Interviewer: The target is dephospho-CoA kinase from Clostridia, and the binder is a nanobody.

Target sequence: MLKIGLTGGIGSGKSTISEMLSKRGFDIIDADIVAREVLNKYPEIICEIKKNFGETFVDENNKLKRRELGNFIFAVQEKRKKYEEIIMPFIVKDIFYRINQLDEKGKEVCIIDAATLIENNLHKYMDVNILVWVDSLTQFERIKNRDKLPHSEILNRINSQMSLEEKIKFADYTIDNSKSLKDTEEELNITLREIGRNFRGVKCLSNLGTN

Starting nanobody: EVQLVESGGGVVQPGGSLRLSCAASGFTFSEQRMYWYRQAAGIERELIASIYPDIFTYYVDSVKGRFTISRDNSENTMYLQMNSLRAEDTGLYYCAKPTPDVEERLKYSNRLNLVWGQGTLVTVSS

Computed backbone of the complex, before any changes:
Amino acid sequence: MLKIGLTGGIGSGKSTISEMLSKRGFDIIDADIVAREVLNKYPEIICEIKKNFGETFVDENNKLKRRELGNFIFAVQEKRKKYEEIIMPFIVKDIFYRINQLDEKGKEVCIIDAATLIENNLHKYMDVNILVWVDSLTQFERIKNRDKLPHSEILNRINSQMSLEEKIKFADYTIDNSKSLKDTEEELNITLREIGRNFRGVKCLSNLGTN
Amino acid sequence: EVQLVESGGGVVQPGGSLRLSCAASGFTFSEQRMYWYRQAAGIERELIASIYPDIFTYYVDSVKGRFTISRDNSENTMYLQMNSLRAEDTGLYYCAKPTPDVEERLKYSNRLNLVWGQGTLVTVSS
Repeated sequence: MLKIGLTGGIGSGKSTISEMLSKRGFDIIDADIVAREVLNKYPEIICEIKKNFGETFVDENNKLKRRELGNFIFAVQEKRKKYEEIIMPFIVKDIFYRINQLDEKGKEVCIIDAATLIENNLHKYMDVNILVWVDSLTQFERIKNRDKLPHSEILNRINSQMSLEEKIKFADYTIDNSKSLKDTEEELNITLREIGRNFRGVKCLSNLGTN
Repeated sequence: EVQLVESGGGVVQPGGSLRLSCAASGFTFSEQRMYWYRQAAGIERELIASIYPDIFTYYVDSVKGRFTISRDNSENTMYLQMNSLRAEDTGLYYCAKPTPDVEERLKYSNRLNLVWGQGTLVTVSS
């Protein structure tokens, strides 16, 4: 099973590439969905939350008070990191469980779609990492149009995260999503062909890159 | 300036073993994904193994169970242990890593951009 990590940054349009891959029949594991689902799937997380943050964030039915916990964690970077340390092992466990199920079904490739692929060290578990890239002007414009924010707030959001220039150092391939949808699809086609040439024996990729 | 220097190649009989080394400098070795490629005469370079900063590894099917990739971060060195060698394993063996050059990655965005060593020759002959 070939594991392809797909990541990007704020305003890069990673969802565009993810949708293109889905339409081509690739199996996609959305790590943001997994991160939400593990909270209901692994009761050990509730125990760890109580242990590390106190019982005030857990209700009488042993369920997380998600809004209250979120407000508490996101107020301080130290607490956010602690929360991520608690949940990350369960996210990794659940992703690999899903990968193993796909492998048992004879699937050759899966896409791990994660906005924080690099920040949460998920990239280290992938055979290939793809960064969805966008130029600075286009990145700014897309966020402006989507979120209707003042110029300074847009810059603050961009600058509060790992930059695309920093992320590219952890990527094996880059897809430029700064231009048209058609150009982006051609970038994806070339990237998949190159992956198939490097990771021989993956039949679903080999059919894309016949010479 | 990134430098990758392969060593340990030589002549060996079929069924024999060799251990290749790749000495690395000019970057934070412990944080980098590293590759072994081989090139037989008249053929494109073939990815045969890769090792990630953590314990995860990849092998092409033709070398699985015979070759083992490893790294020693204290020595900034990657290894390829090659056992049960066959005549078809003859070729030039390269270590490689992703380029640190952001502008090059952006210019050639949809392809794997690698920095290469000079290679070490492995000959398997009876």

Where does it sit?

Designer: Across the target's His123 to Asp127 stretch, its Ile168 to Thr174 segment, and the helix carrying Glu187 and Thr191. Numbering is sequential along each chain, not an antibody scheme. All structures and outcomes here are computed, not measured.

Interviewer: What happens in the first round, with Y35R+V102L+S109Q+N110Y?

Designer: Computed binding goes down, so the start remains the current lead. The original residues touch target Asp172, Ile168, Thr174, Glu187 and Ile190. The variant has no reliable pose, so contacts cannot identify a culprit.

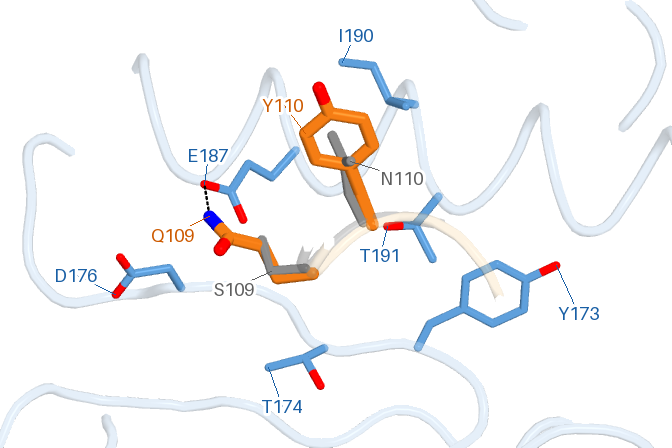
S109Q+N110Y near target Thr174, Glu187 and Ile190, with old side chains gray, new ones orange and target residues blue. Each close-up shows one of several predicted models, with close polar atoms joined by dashes; some don't hold up in repeat predictions, and the text doesn't count them.

Interviewer: And P100T, in CDR3?

Designer: Computed binding goes up, and the mutation is kept. Proline has no steady contact, while threonine only grazes target Lys169, which hardly explains the gain. A change in loop flexibility may contribute.

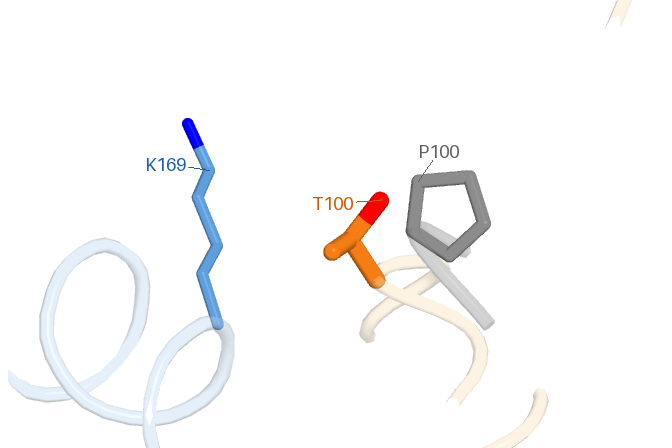
P100T beside target Lys169.

Interviewer: What about S109G?

Designer: Computed binding holds level, and the current lead stays. Glycine loses serine's hydrogen bond to target Glu187 and its packing against Thr174, but keeps the backbone bond to Thr174. The side chain seems dispensable.

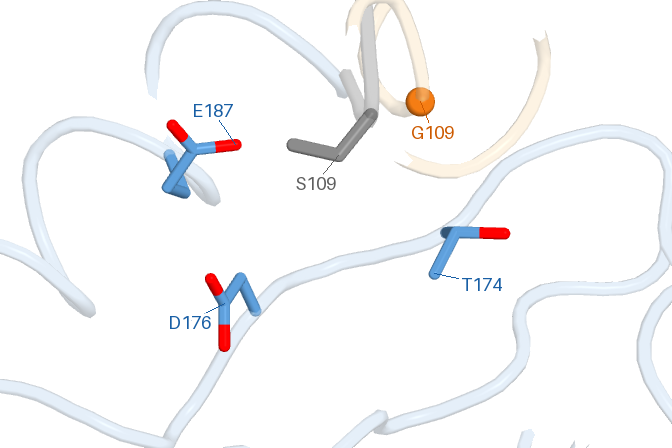
S109G near target Thr174 and Glu187.

Interviewer: L112S, further along CDR3?

Designer: Computed binding goes down sharply. Leucine rests against target Asp172 and Tyr173, whereas the serine variant cannot be placed reliably. A small polar group probably cannot replace that packing.

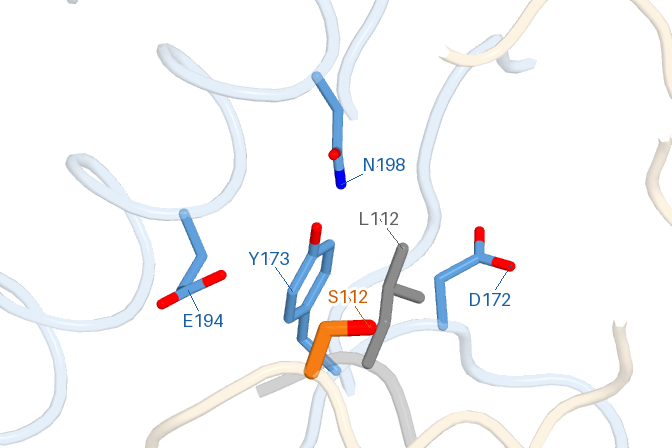
L112S beside target Asp172 and Tyr173.

Interviewer: How does R105K+S109P fare?

Designer: Computed binding goes up, and both carry forward. Like arginine, binder Lys105 touches target Ile168 and bonds to the Ala171 backbone, and it also reaches Lys169. Binder Pro109 keeps the backbone bond to target Thr174 but loses the bond to Glu187. Proline may stiffen the loop, though neither mutation can take sole credit.

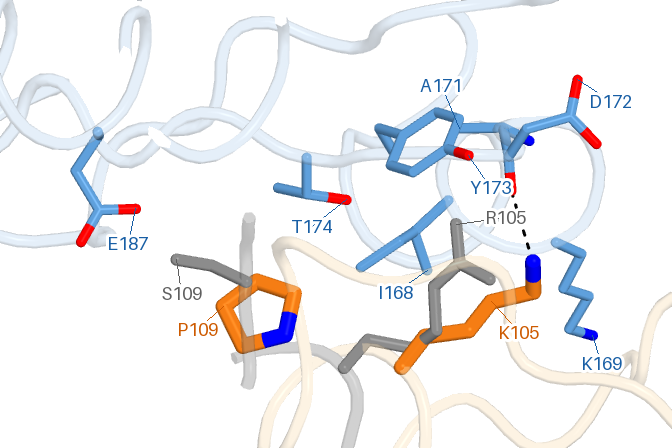
R105K+S109P near target Ile168, Lys169, Ala171 and Thr174.

Interviewer: What does F56N do in CDR2?

Designer: It sends computed binding up and joins the current lead. Phenylalanine leans on target Phe96. Asparagine instead lies against target Tyr125 and hydrogen-bonds to Asp127 and the Met126 backbone, so this spot appears to suit a small polar side chain.

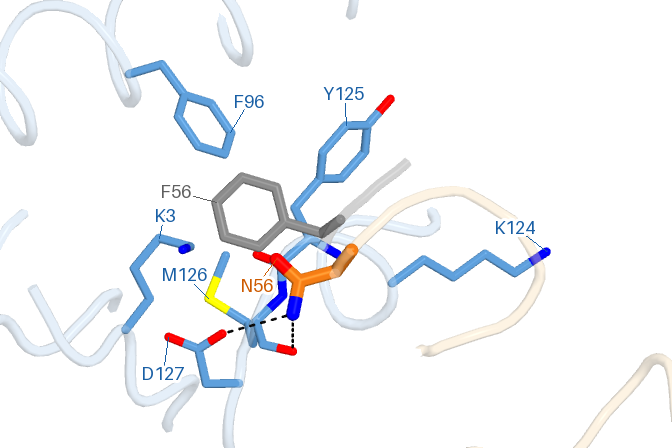
F56N with target Phe96, Tyr125, Met126 and Asp127.

Interviewer: And Y52M+I55D+N56G+L106G?

Designer: Computed binding goes far down, with no dependable pose. The replaced CDR2 residues cover target His123 to Asp127, and binder Leu106 meets target Trp133 and Ile168. Disturbing both patches may be too much, but the effects cannot be separated.

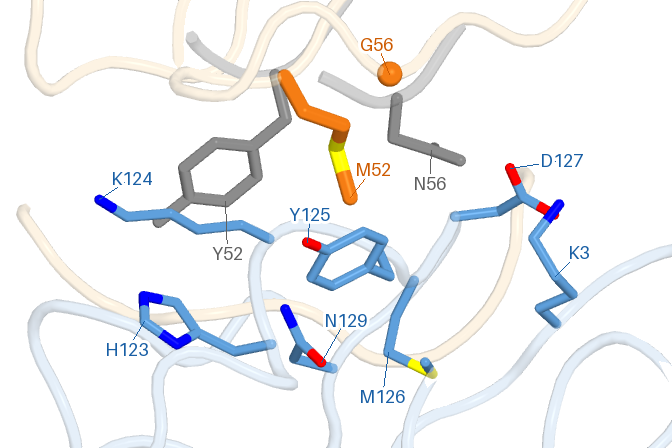
Y52M+N56G, laid onto the earlier design's pose, near target His123 to Asp127.

Interviewer: What if P109S restores the serine?

Designer: Computed binding is essentially unchanged, so proline stays. Serine regains its bond to target Glu187, while binder Asn110 loses one to target Thr174. This weakens the idea that proline's stiffness matters.

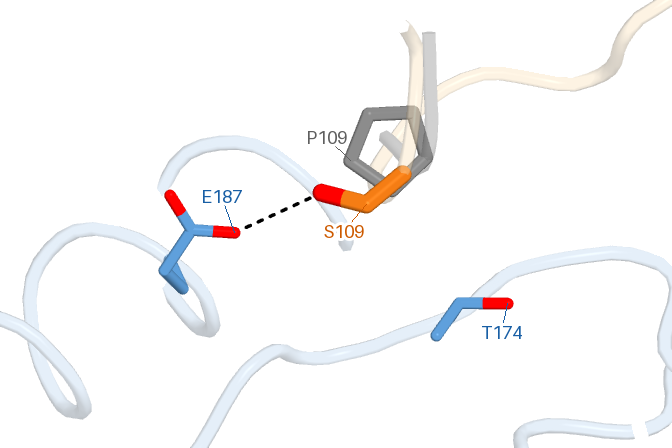
P109S beside target Thr174 and Glu187.

Interviewer: How about P53W+T57R+K105R+N110G?

Designer: Up goes computed binding, and all four are kept. Binder Trp53 adds packing against target Lys124, while Arg57, like the threonine it replaces, only brushes target Asp127. Binder Arg105 adds hydrogen bonds to target Ile168 and Thr174. Gly110 trades asparagine's side-chain contacts for bonds from its own backbone to target Thr174 and Thr191, perhaps by fitting closer. Binder Glu31 and Gln32 also engage target Lys169. The credit belongs to the set.

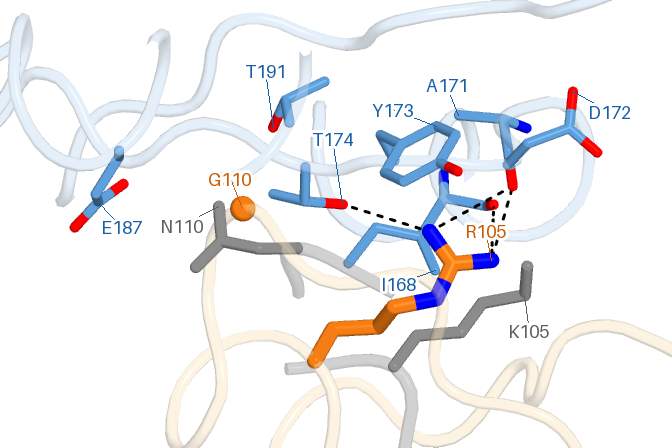
N110G+K105R near target Ile168, Ala171, Thr174 and Thr191.

Interviewer: What comes of Q32Y+Y52F+I55D+V102P?

Designer: Computed binding goes down steeply. Binder Tyr32 touches target Lys169 without glutamine's hydrogen bond. Phe52 keeps only glancing contacts, and Asp55 loses isoleucine's packing against target Lys124 and Tyr125. Binder Pro102 retains valine's partners, so the other mutations look likelier causes.

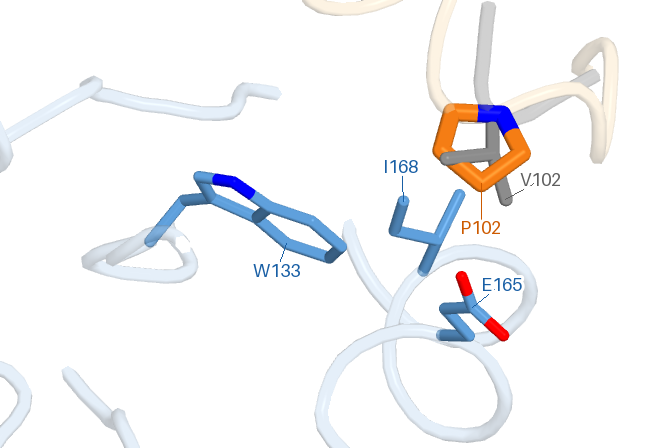
V102P among target Trp133, Glu165 and Ile168.

Interviewer: And I55D+Y58F+R105P+G110R?

Designer: Computed binding goes down a long way, and the pose moves. Binder Asp55 and Pro105 lack steady contacts, and Phe58 leaves target Phe199 for Met1, Leu2 and Val202. Binder Arg110 takes over target Ile168 and Ala171, the former partners of position 105, apparently without making up the loss.

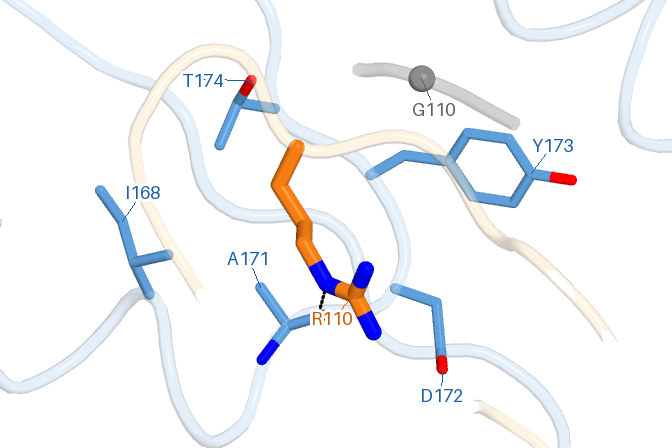
G110R near target Ile168, Ala171 and Thr174, with the old binder laid onto the new pose.

Interviewer: What about Y52H+G110S?

Designer: That pair takes computed binding down. Histidine swaps tyrosine's packing against target His123 and Lys124 for bonds to the Met126 and Asp127 backbone. Serine bonds to target Thr191 but lacks glycine's backbone pairing with Thr174 and Thr191. Either exchange could be responsible.

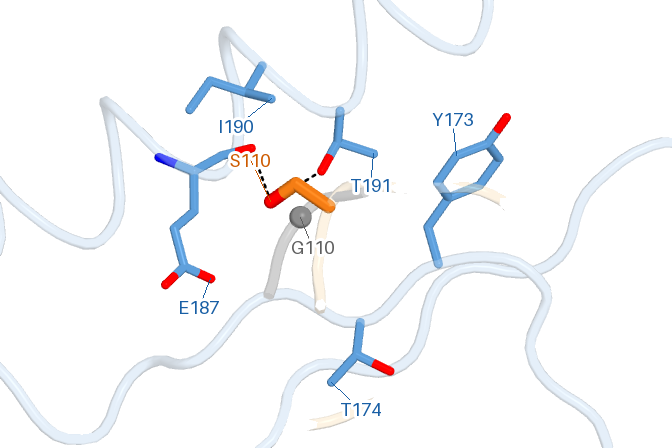
G110S near target Thr174, Ile190 and Thr191.

Interviewer: V102P on its own?

Designer: Computed binding barely moves, and valine stays. Proline keeps target Ile168 but lets go of Trp133 and Glu165. That tolerance suggests it did not by itself cause the earlier steep drop.

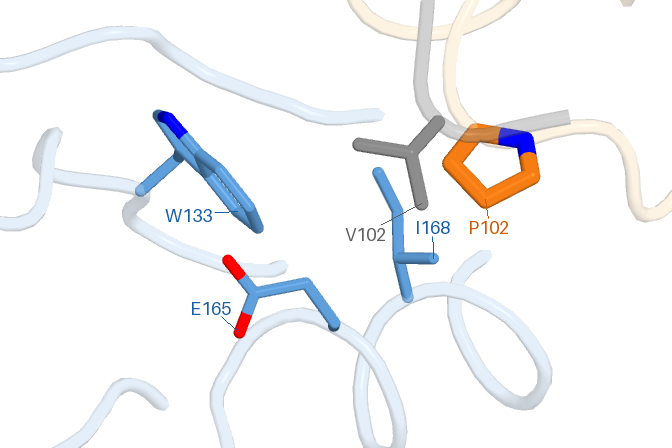
V102P beside target Trp133, Glu165 and Ile168.

Interviewer: How does the round with N56S+Y58W go?

Designer: Computed binding is about the same, so neither is adopted. Serine, also small and polar, preserves the contact with target Tyr125 and the bond to Asp127. Tryptophan rests on target Phe199 as tyrosine does.

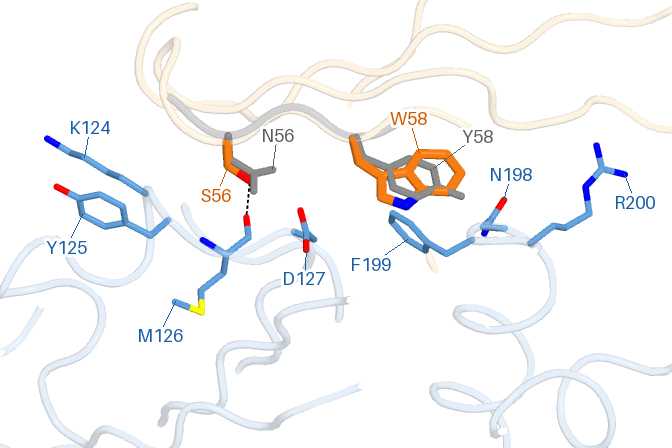
N56S+Y58W near target Tyr125, Asp127 and Phe199.

Interviewer: And R33K+N56D+Y58R+L112F?

Designer: Computed binding goes down heavily. In CDR1, Lys33 keeps the salt bridge to target Asp172 but loses arginine's bonds to the Met126 and Asp127 backbone. Binder Asp56 disengages, possibly repelled by target Asp127. Binder Arg58 leaves target Phe199 and pairs with Asp127, but sits near the positive Lys3. Binder Phe112 retains leucine's contacts. No single cause is isolated.

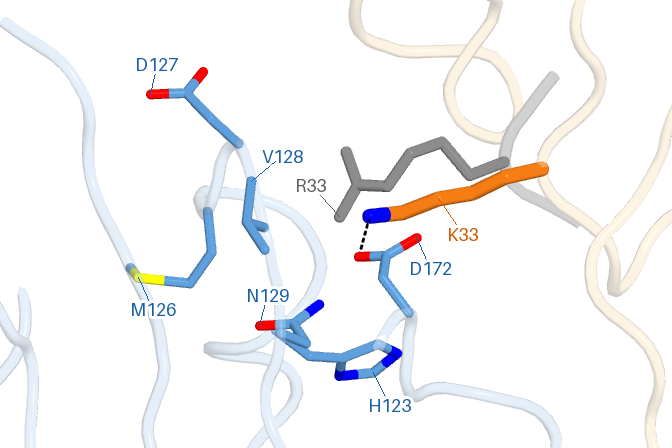
R33K with target Met126, Asp127 and Asp172.

Interviewer: What follows from R33P+I55P+R105K+P109L?

Designer: Computed binding goes far down. Binder Pro33 has neither arginine's salt bridge nor its hydrogen bonds, and Pro55 loses target Lys124 and Tyr125. Those losses seem the likelier explanation, since binder Lys105 still bonds to target Ala171, and Leu109 simply shifts its packing from target Glu187 to Thr174.

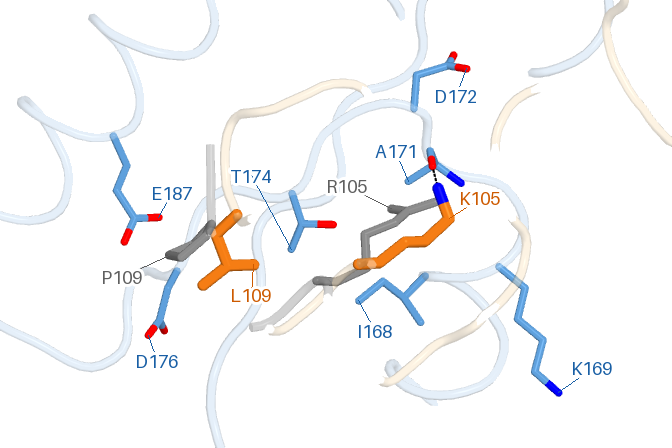
R105K+P109L near target Ile168, Ala171, Thr174 and Glu187.

Interviewer: And V102I?

Designer: No real change in computed binding, so the current lead stands. Isoleucine keeps valine's contacts with target Trp133 and Glu165, though not Ile168.

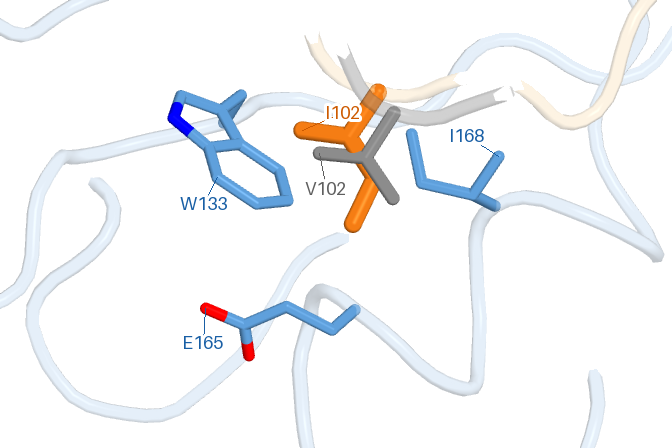
V102I among target Trp133, Glu165 and Ile168.

Interviewer: Which design comes out best overall?

Designer: The one carrying P53W+F56N+T57R+P100T+S109P+N110G, with position 105 back to arginine. Its computed binding is far above the start's, and its interface is confidently predicted.

Its sequence: EVQLVESGGGVVQPGGSLRLSCAASGFTFSEQRMYWYRQAAGIERELIASIYWDINRYYVDSVKGRFTISRDNSENTMYLQMNSLRAEDTGLYYCAKPTTDVEERLKYPGRLNLVWGQGTLVTVSS

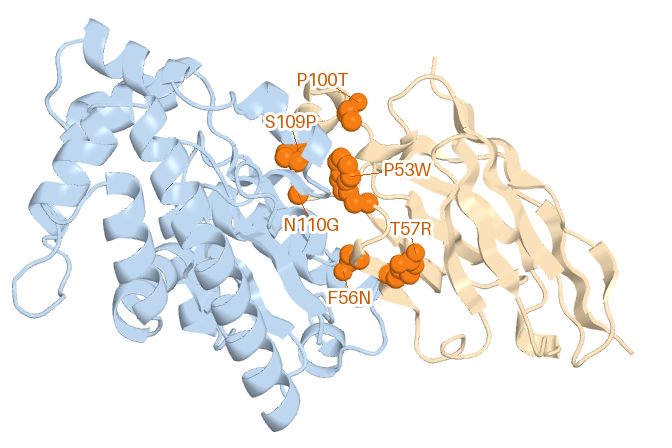
The whole final complex, with the target pale blue, the binder pale orange and side chains that differ from the start as orange spheres.

Interviewer: So what does this target want from a binder?

Designer: The predictions favor hydrogen bonds to its exposed backbone, supported by packing. Binder Arg33 links the backbone of target Met126 and Asp127 with Asp172, while arginine or lysine at 105 reaches target Ala171. Glycine at 110 appears to allow backbone pairing with target Thr174 and Thr191. Binder Tyr52, Trp53 and Ile55 cover target Lys124, and an aromatic residue at 58 meets target Phe199. These preferences are inferred from combined mutations.

Single mutations give firmer support for threonine over proline at binder position 100, asparagine over phenylalanine at 56, where serine also seems acceptable, and hydrophobic leucine at 112. Positions 102 and 109 tolerate several modest side chains. The predictions argue against serine at 112 and, less certainly, against aspartate at 55 or 56 and proline at 33, 55 or 105.